Engineer: The target is a DUF5615 domain-containing protein from the Patescibacteria group.

Target sequence: MVRKFHKHKLLLDEGVPVRSYFPILNSRFDVKHIVQDFKQVSLSDRQVHRFAAKHNRIVVTLNIKDFKSLSPTNKNTGVIGVSANLPNEQVDKKLTALLNKSSKKQLLGKLTVISGESQK

Starting minibinder: SSAELRRLRRNVRAFERYMRYERRRYGRFSAAQLRFYADYLRRTRAKFPDYFRGEYAPLLGQLEALLQQVAAADRFAEYDDYDYRRRRRRQ

Here is the predicted structure of the unmutated complex.
């Protein structure tokens, strides 16, 4: 487990399953969950976005539509939208692949979507 | 409060979907995820006690009832794990 230097630091929104469902992602990146690790519940999408920026983390969320307008408002964080229709194993693989090939500059201030064809 | 209610409703629906998916795919729930749902419920009740008296109460009650049913199944799964201890008796 490498604790000092991670290419990306993530914040899983409260609707996303706990870190243990994403073992590949969690082994390669600094992954925290807003409830599990920071004990924050029922924050608004704006509050989650601000929290992630304050902690230098990229938001991972199921709530793509509400974060679409928020993502460009703060360049100290980014937003990755994932579909609830994808199995957790596929989210683990697709999210890890995205983060492996993406720089922080490509993700910050933007919304990036990992979905099946029915989730845009 | 209506924005908060919509967000809570969305989260509870997502949790129910995940619980249904996990049961179908793996036949059981992760202990870590069950503890997360219980912790989420406890923290939400503590942060927003008015939620349990109003529009939020049915949603939080549904989650609580589901957690009680899953916790009972989880105890049964623990007994199934005793089989690997029984293998030591055969040696």
């Amino acid at each position: 487990m490498v604790r000092k230097f991670h290419k990306h630091k993530l914040l899983l929104d409260e609707g996303v399953p706990v870190r243990s469902y994403f073992p590949i992602l969690n082994s390669r990146f600094d992954v925290k969950h807003i409830v599990q690790d920071f004990k924050q519940v029922s924050l608004s999408d704006r509050q989650v976005h601000r929290f992630a920026a304050k902690h230098n983390r990229i938001v991972v969320t199921l709530n793509i539509k509400d974060f679409k307008s928020l993502s460009p408002t703060n360049k100290n964080t980014g937003v990755i939208g994932v579909s609830a229709n994808l199995p957790n194993e596929q989210v683990d693989k697709k999210l890890t692949a995205l983060l492996n090939k993406s720089s922080k500059k490509q993700l910050l201030g933007k919304l990036t979507v990992i979905s099946g064809e029915s989730q845009k | 409060s209506s924005a908060e209610l919509r967000r809570l409703r969305r989260n509870v629906r997502a949790f129910e979907r995940y619980m249904r998916y996990e049961r179908r795919r793996y036949g059981r729930f992760s202990a870590a995820q069950l503890r997360f749902y219980a912790d989420y419920l406890r923290r939400t009740r503590a942060k927003f006690p008015d939620y349990f008296r109003g529009e939020y109460a049915p949603l939080l009650g549904q989650l609580e009832a589901l957690l009680q049913q899953v916790a009972a199944a989880d105890r049964f799964a623990e007994y199934d794990d005793y089989d690997y201890r029984r293998r030591r008796r055969r040696q």

Analyst: Every structure here, and every gain, loss or tie, is a computational estimate rather than a measurement.

Engineer: Is the S30L, K47M variant a stronger binder?

Analyst: No, it's predicted to be weaker, so the starting design remains the template. There, loop residue S30 rests against target Y21, and K47 in helix 2 hydrogen-bonds to target V41's backbone. Methionine cannot donate that bond, but the variant's placement is too uncertain to confirm a cause.

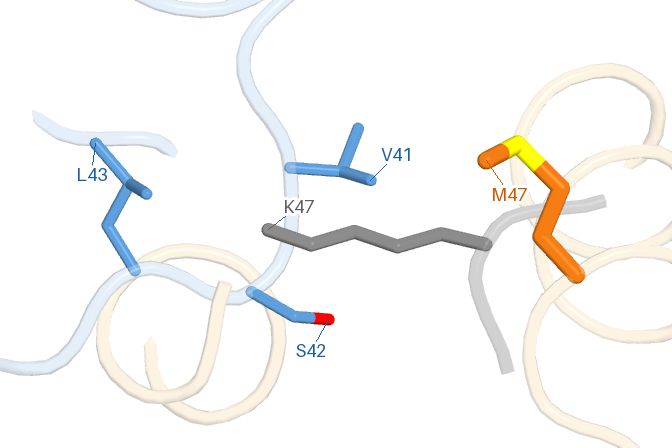
K47M overlaid on the earlier pose near target V41, S42 and L43, with the old side chain gray, the new orange and target residues blue. Each close-up shows one of several predicted models, with close polar atoms joined by dashes; some don't hold up in repeat predictions, and the text doesn't count them.

Engineer: How do R10Y, R17K and F48E change affinity?

Analyst: They probably lower it sharply, and no reliable pose emerges. In the template's helix 1, R10 forms a salt bridge with target D66 and R17 grazes target A84 and N85. Loop residue F48 lies against target S42. Losing R10's charge or F48's ring could each be costly.

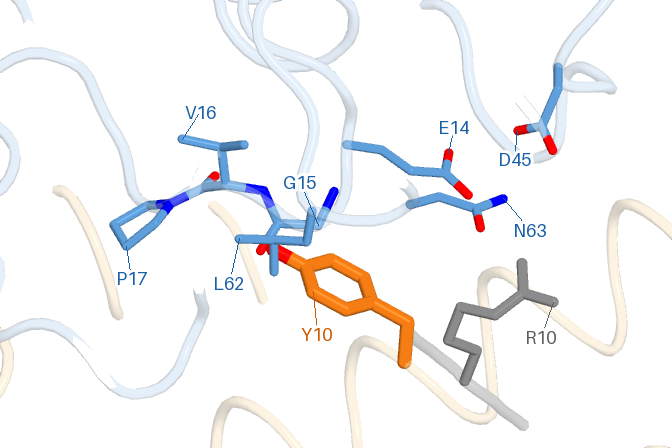
R10Y overlaid on the earlier pose near target L62 and N63.

Engineer: Comment on whether E4L with R87Y favours or disfavours binding.

Analyst: The pair favours predicted binding and becomes the template. Neither original residue holds a steady contact. Now L4 in helix 1 brushes target S42, while Y87 in helix 4 packs against target P23 and E89, plausibly extending the interface. Binder Y40 also gains a hydrogen bond to target E14.

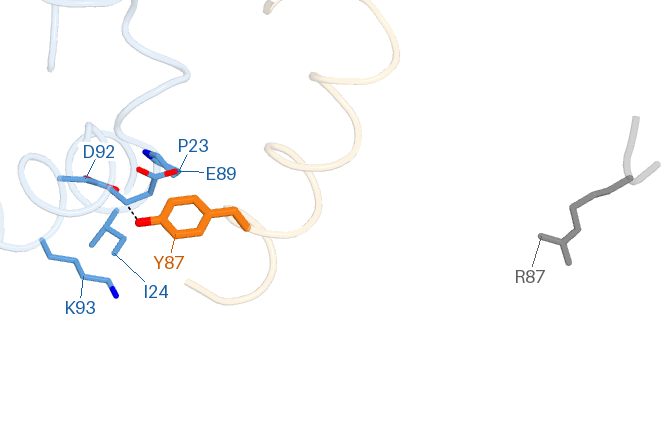
R87Y near target P23 and E89, with the old binder overlaid on the new pose.

Engineer: Do Y40V and R88E push affinity up or down?

Analyst: Down, by prediction. In helix 2, Y40 touches target E14 and V41 and hydrogen-bonds to the former. Valine, short and lacking a hydroxyl, contacts only target V35. R88E gives up contact with target P23. Binder R7 and N11 also lose their bonds to E14, suggesting a disrupted polar network.

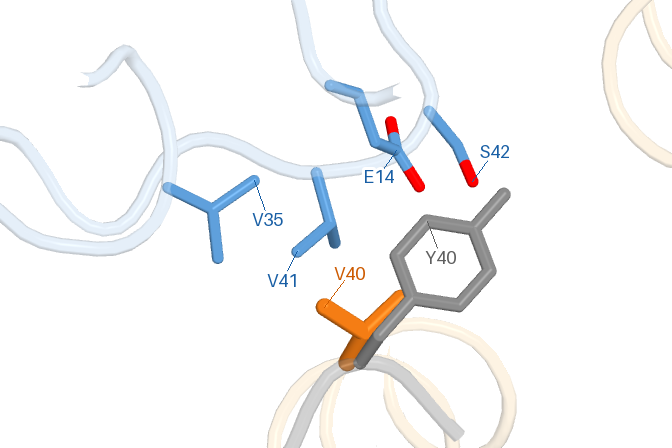
Y40V beside target E14, V35 and V41.

Engineer: Any binding benefit from A32E and Q68R?

Analyst: Yes, a predicted benefit, and both enter the template. A32 in helix 2 scarcely reaches the target, whereas the longer glutamate packs against target V18 and hydrogen-bonds to target S20 and Q36. Position 68 has no steady contact either way, so E32 is the likelier contributor, though it isn't tested alone.

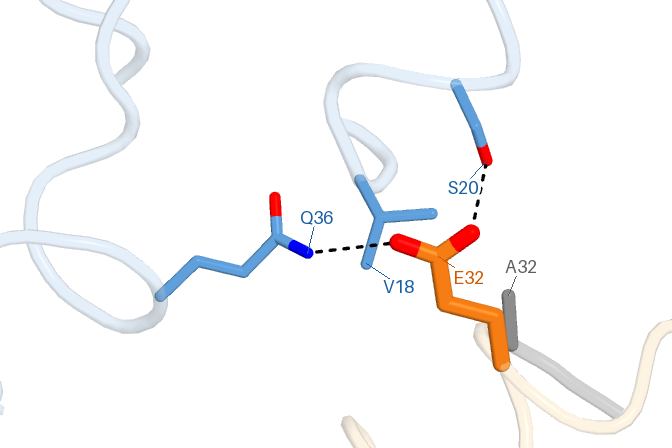
A32E beside target V18, S20 and Q36.

Engineer: How do E22Y, Q33W and Y87R affect the thermodynamic favourability of binding?

Analyst: It's computed to go down. Binder Q33 fits against target P17, V18 and Y21 and hydrogen-bonds to V18's backbone; bulky tryptophan retains only the Y21 contact. Binder Y22 still touches that tyrosine but lacks E22's hydrogen bond to it. R87 gives up the packing against target E89.

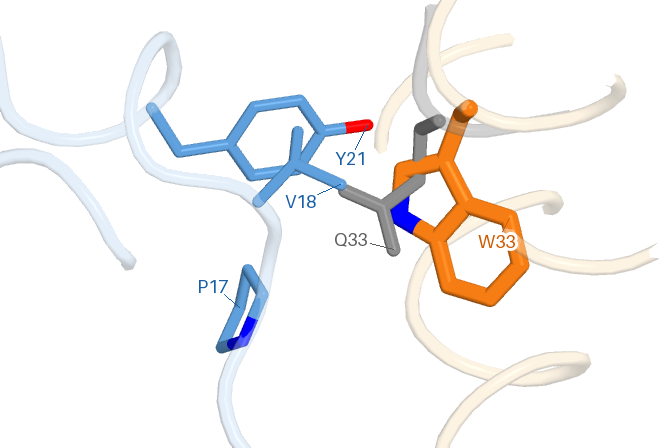
Q33W beside target P17, V18 and Y21.

Engineer: Is the A14N, E55R variant a stronger binder?

Analyst: No, it's expected to bind about as well, and the template stays. Asparagine in helix 1 turns a glancing contact with target L62 into packing, apparently to little effect. Loop position 55 has no steady target contact with either charge.

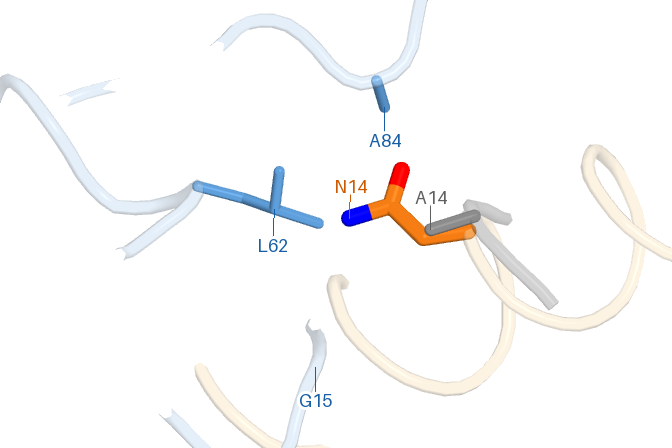
A14N beside target G15, L62 and A84.

Engineer: How do E32P and K47I change affinity?

Analyst: They probably lower it a great deal. Proline loses E32's packing and both its hydrogen bonds, and may distort helix 2. Isoleucine only skims target S42 and cannot replace lysine's bond to target V41's backbone.

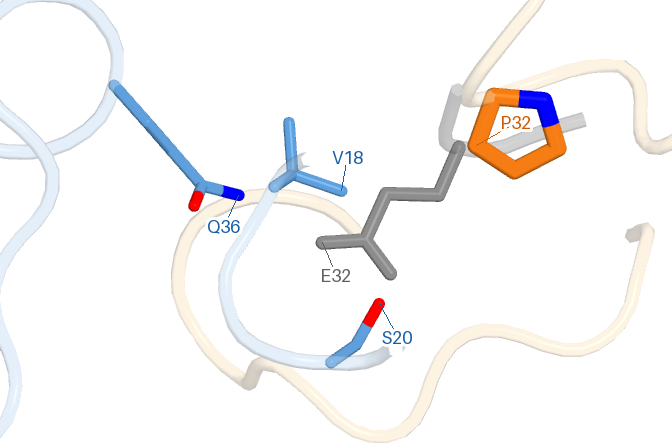
E32P near target V18, S20 and Q36.

Engineer: Do R17K, Q33E and F36W together favour or disfavour binding?

Analyst: They strongly disfavour it in the prediction, leaving no dependable pose. Template F36 nestles against target V18, H33 and V35, where tryptophan may be too large. Glutamate lacks Q33's hydrogen-bond donor, and lysine might not reproduce R17's bond to target N85. These explanations remain guesses.

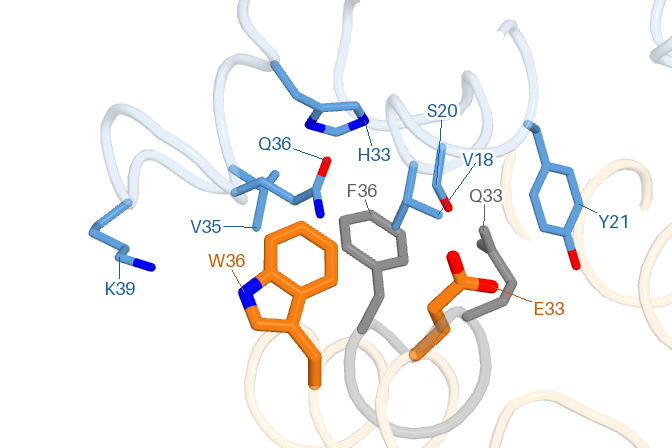
F36W and Q33E overlaid on the earlier pose near target V18, Y21, H33 and V35.

Engineer: I'd welcome your opinion on whether R10P and Y18F push affinity up or down.

Analyst: Far down, the prediction says, with the binder's placement unresolved. Template R10 hydrogen-bonds to target N63, and Y18 sits against target P17, A84 and N88. Phenylalanine removes only a hydroxyl, while proline removes that bond and could kink helix 1, making it my main suspect.

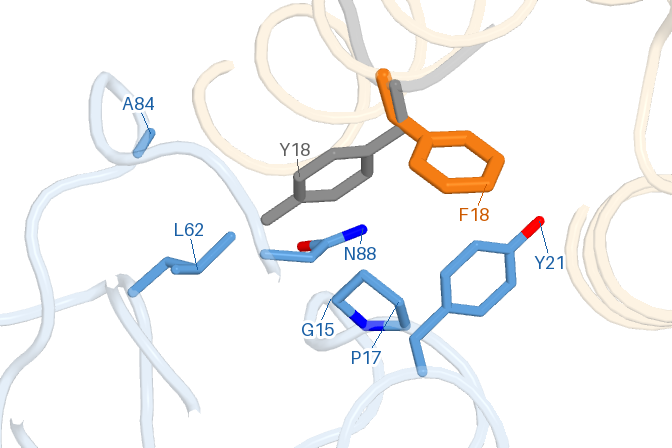
Y18F beside target P17, A84 and N88.

Engineer: Any binding benefit from R7K, F15Q and K47R?

Analyst: None. They're a large predicted liability. Binder K7 keeps salt bridges to target D13 and D45 but loses the one to E14. F15's ring against target G15 gives way to a backbone hydrogen bond from glutamine, and R47 still bonds to target V41. Lost aromatic packing may matter, but the mutations aren't separated.

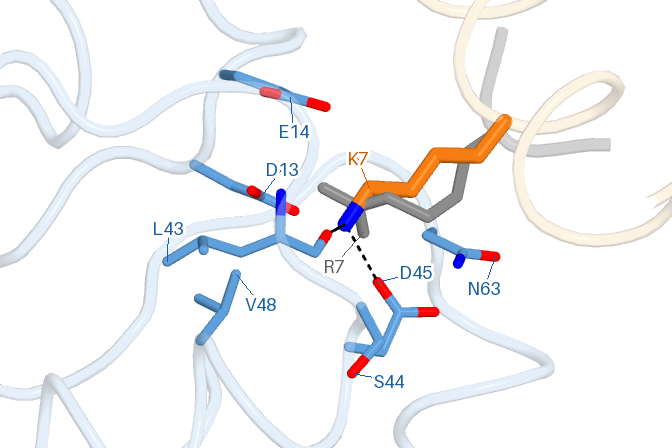
R7K beside target D13, E14 and D45.

Engineer: How is the favourability of binding affected by E32N, R43L and Y87R?

Analyst: The computed favourability falls. Leucine at binder position 43 keeps the packing against target K39 and V41 and removes a positive charge close to K39, which should help. But the shorter N32 loses its bonds to target S20 and Q36, and R87 disengages from target E89, perhaps outweighing any relief.

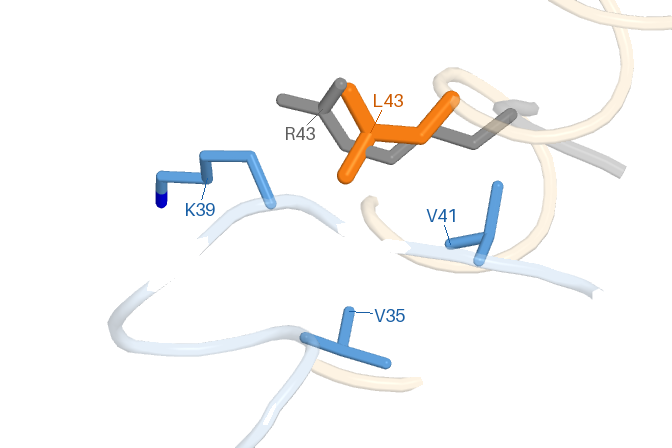
R43L beside target V35, K39 and V41.

Engineer: Is the R17L, Q33W, T44Q variant a stronger binder?

Analyst: No, it's predicted to be much weaker, with no trustworthy pose. Leucine cannot form R17's hydrogen bond to target N85, and Q33W again replaces a well-connected glutamine. Template T44 only grazes target V41 and S42, so its role is hard to judge.

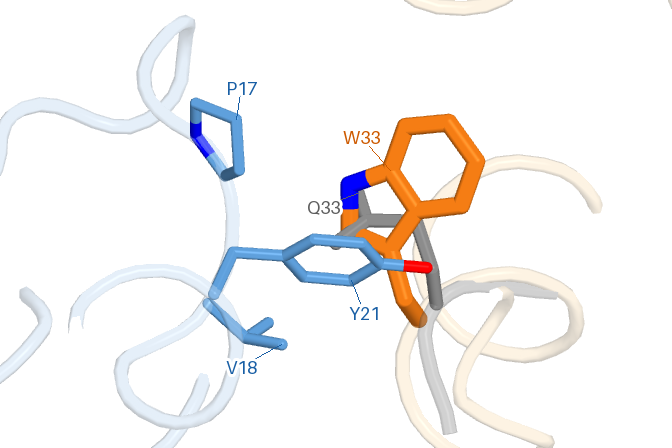
Q33W near target P17, V18 and Y21.

Engineer: How do R10K, E22D and F36R change affinity?

Analyst: They probably reduce it greatly, and the pose is again uncertain. F36R puts a charge against the hydrophobic target V18 and V35. The shorter K10 and D22 may also miss their hydrogen-bond partners, target N63 and Y21 respectively.

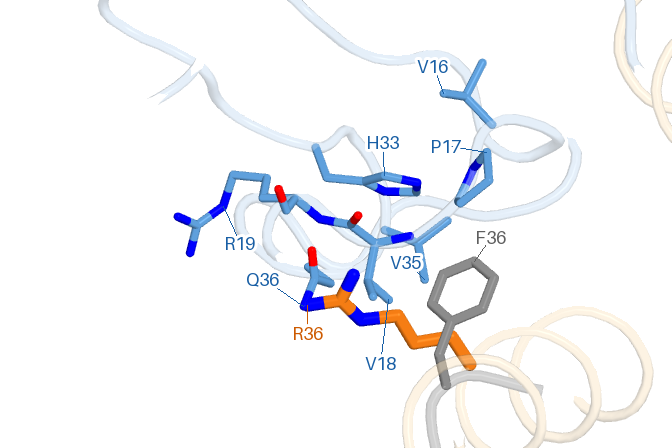
F36R overlaid on the earlier pose near target V18, H33 and V35.

Engineer: Comment on whether R7K, A14N and Q62E favour or disfavour binding.

Analyst: They favour predicted binding, and this becomes the template. K7 bridges to target D13 and D45, N14 lightly touches target L62 and A84, and E62 has no steady contact. Those contacts don't explain the gain, though a subtle shift might: binder L8 and T44 now engage target S42, and binder R43 hydrogen-bonds to target K39's backbone.

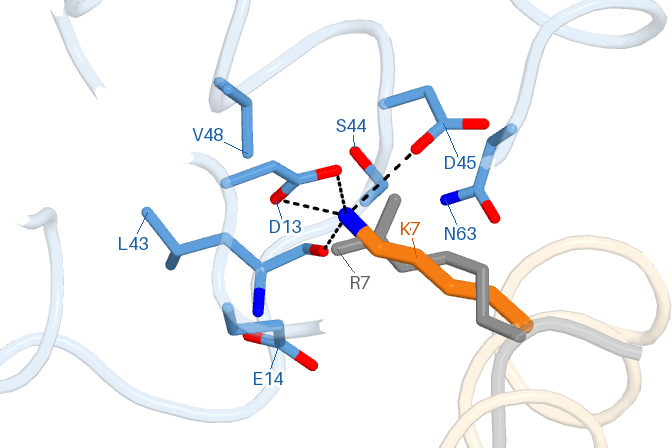
R7K among target D13, E14, L43 and D45.

Engineer: Do F15Q and K47R push affinity up or down?

Analyst: Steeply down, as modelled. Q15 again swaps ring packing for a bond to target G15's backbone, while R47 keeps its bond to target V41. This pair, rather than R7K, therefore probably explains the earlier drop with all three. Glycine leaves backbone exposed, which a flat ring may cover better than glutamine.

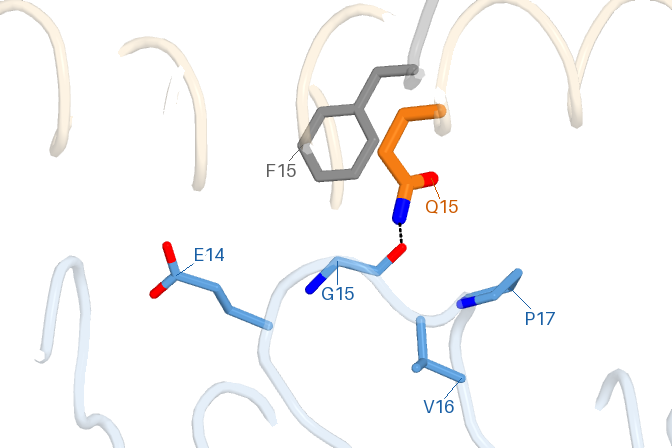
F15Q beside target E14, G15 and V16.

Engineer: Any binding benefit from N11S, F15Q and K47R?

Analyst: None, they're expected to hurt badly. Serine touches target E14 without N11's hydrogen bond, and R47 touches target V41 without bonding. Q15 finds the backbones of target E14 and V16, evidently too little compensation. F15Q always appears with K47R, so neither takes sole blame.

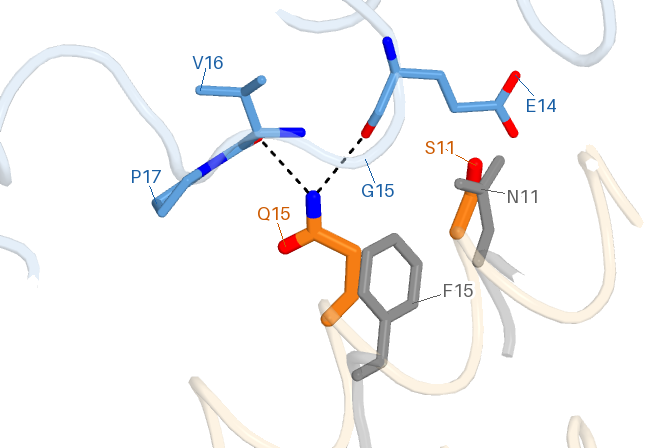
F15Q and N11S beside target E14, G15 and V16.

Engineer: Which design comes out best?

Analyst: The one carrying E4L, R7K, A14N, A32E, Q62E, Q68R and R87Y. It's predicted to bind far better than the start, with a confidently modelled interface.

Final sequence: SSALLRKLRRNVRNFERYMRYERRRYGRFSAEQLRFYADYLRRTRAKFPDYFRGEYAPLLGELEALLRQVAAADRFAEYDDYDYRRYRRRQ

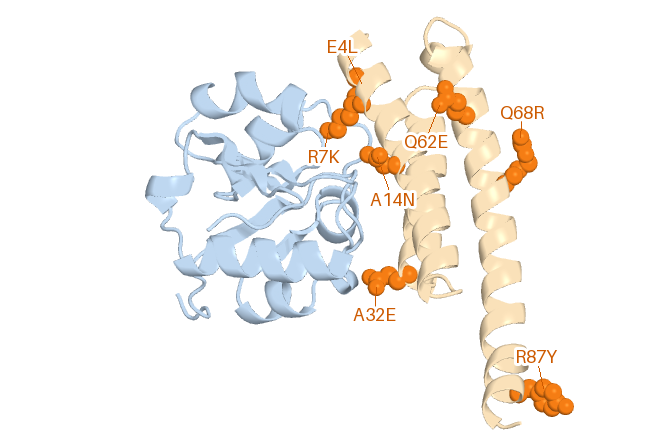
The final complex, with the target pale blue, the binder pale orange and mutated side chains as orange spheres.

Engineer: What does this target want from a binder?

Analyst: The predictions favour an interface carried by helices 1 and 2. Positive side chains at binder positions 6, 7 and 10 meet target D13, D45 and D66, while N11 and Y40 hydrogen-bond to target E14. Aromatic F15, Y18 and F36 cover target G15, P17 and the V18/V35 patch.

Around those, the favoured polar groups have the reach to bond: binder R17 to target N85, E22 to target Y21, E32 to target S20 and Q36, and Q33 and K47 to the backbones of target V18 and V41.

Since the mutations come in groups, single-position advice is inference. The predictions argue against prolines in these helices, shortening residues 32 or 40, tryptophan at 33, a bulkier or charged residue at 36, reverting Y87, and replacing F15 and K47 together.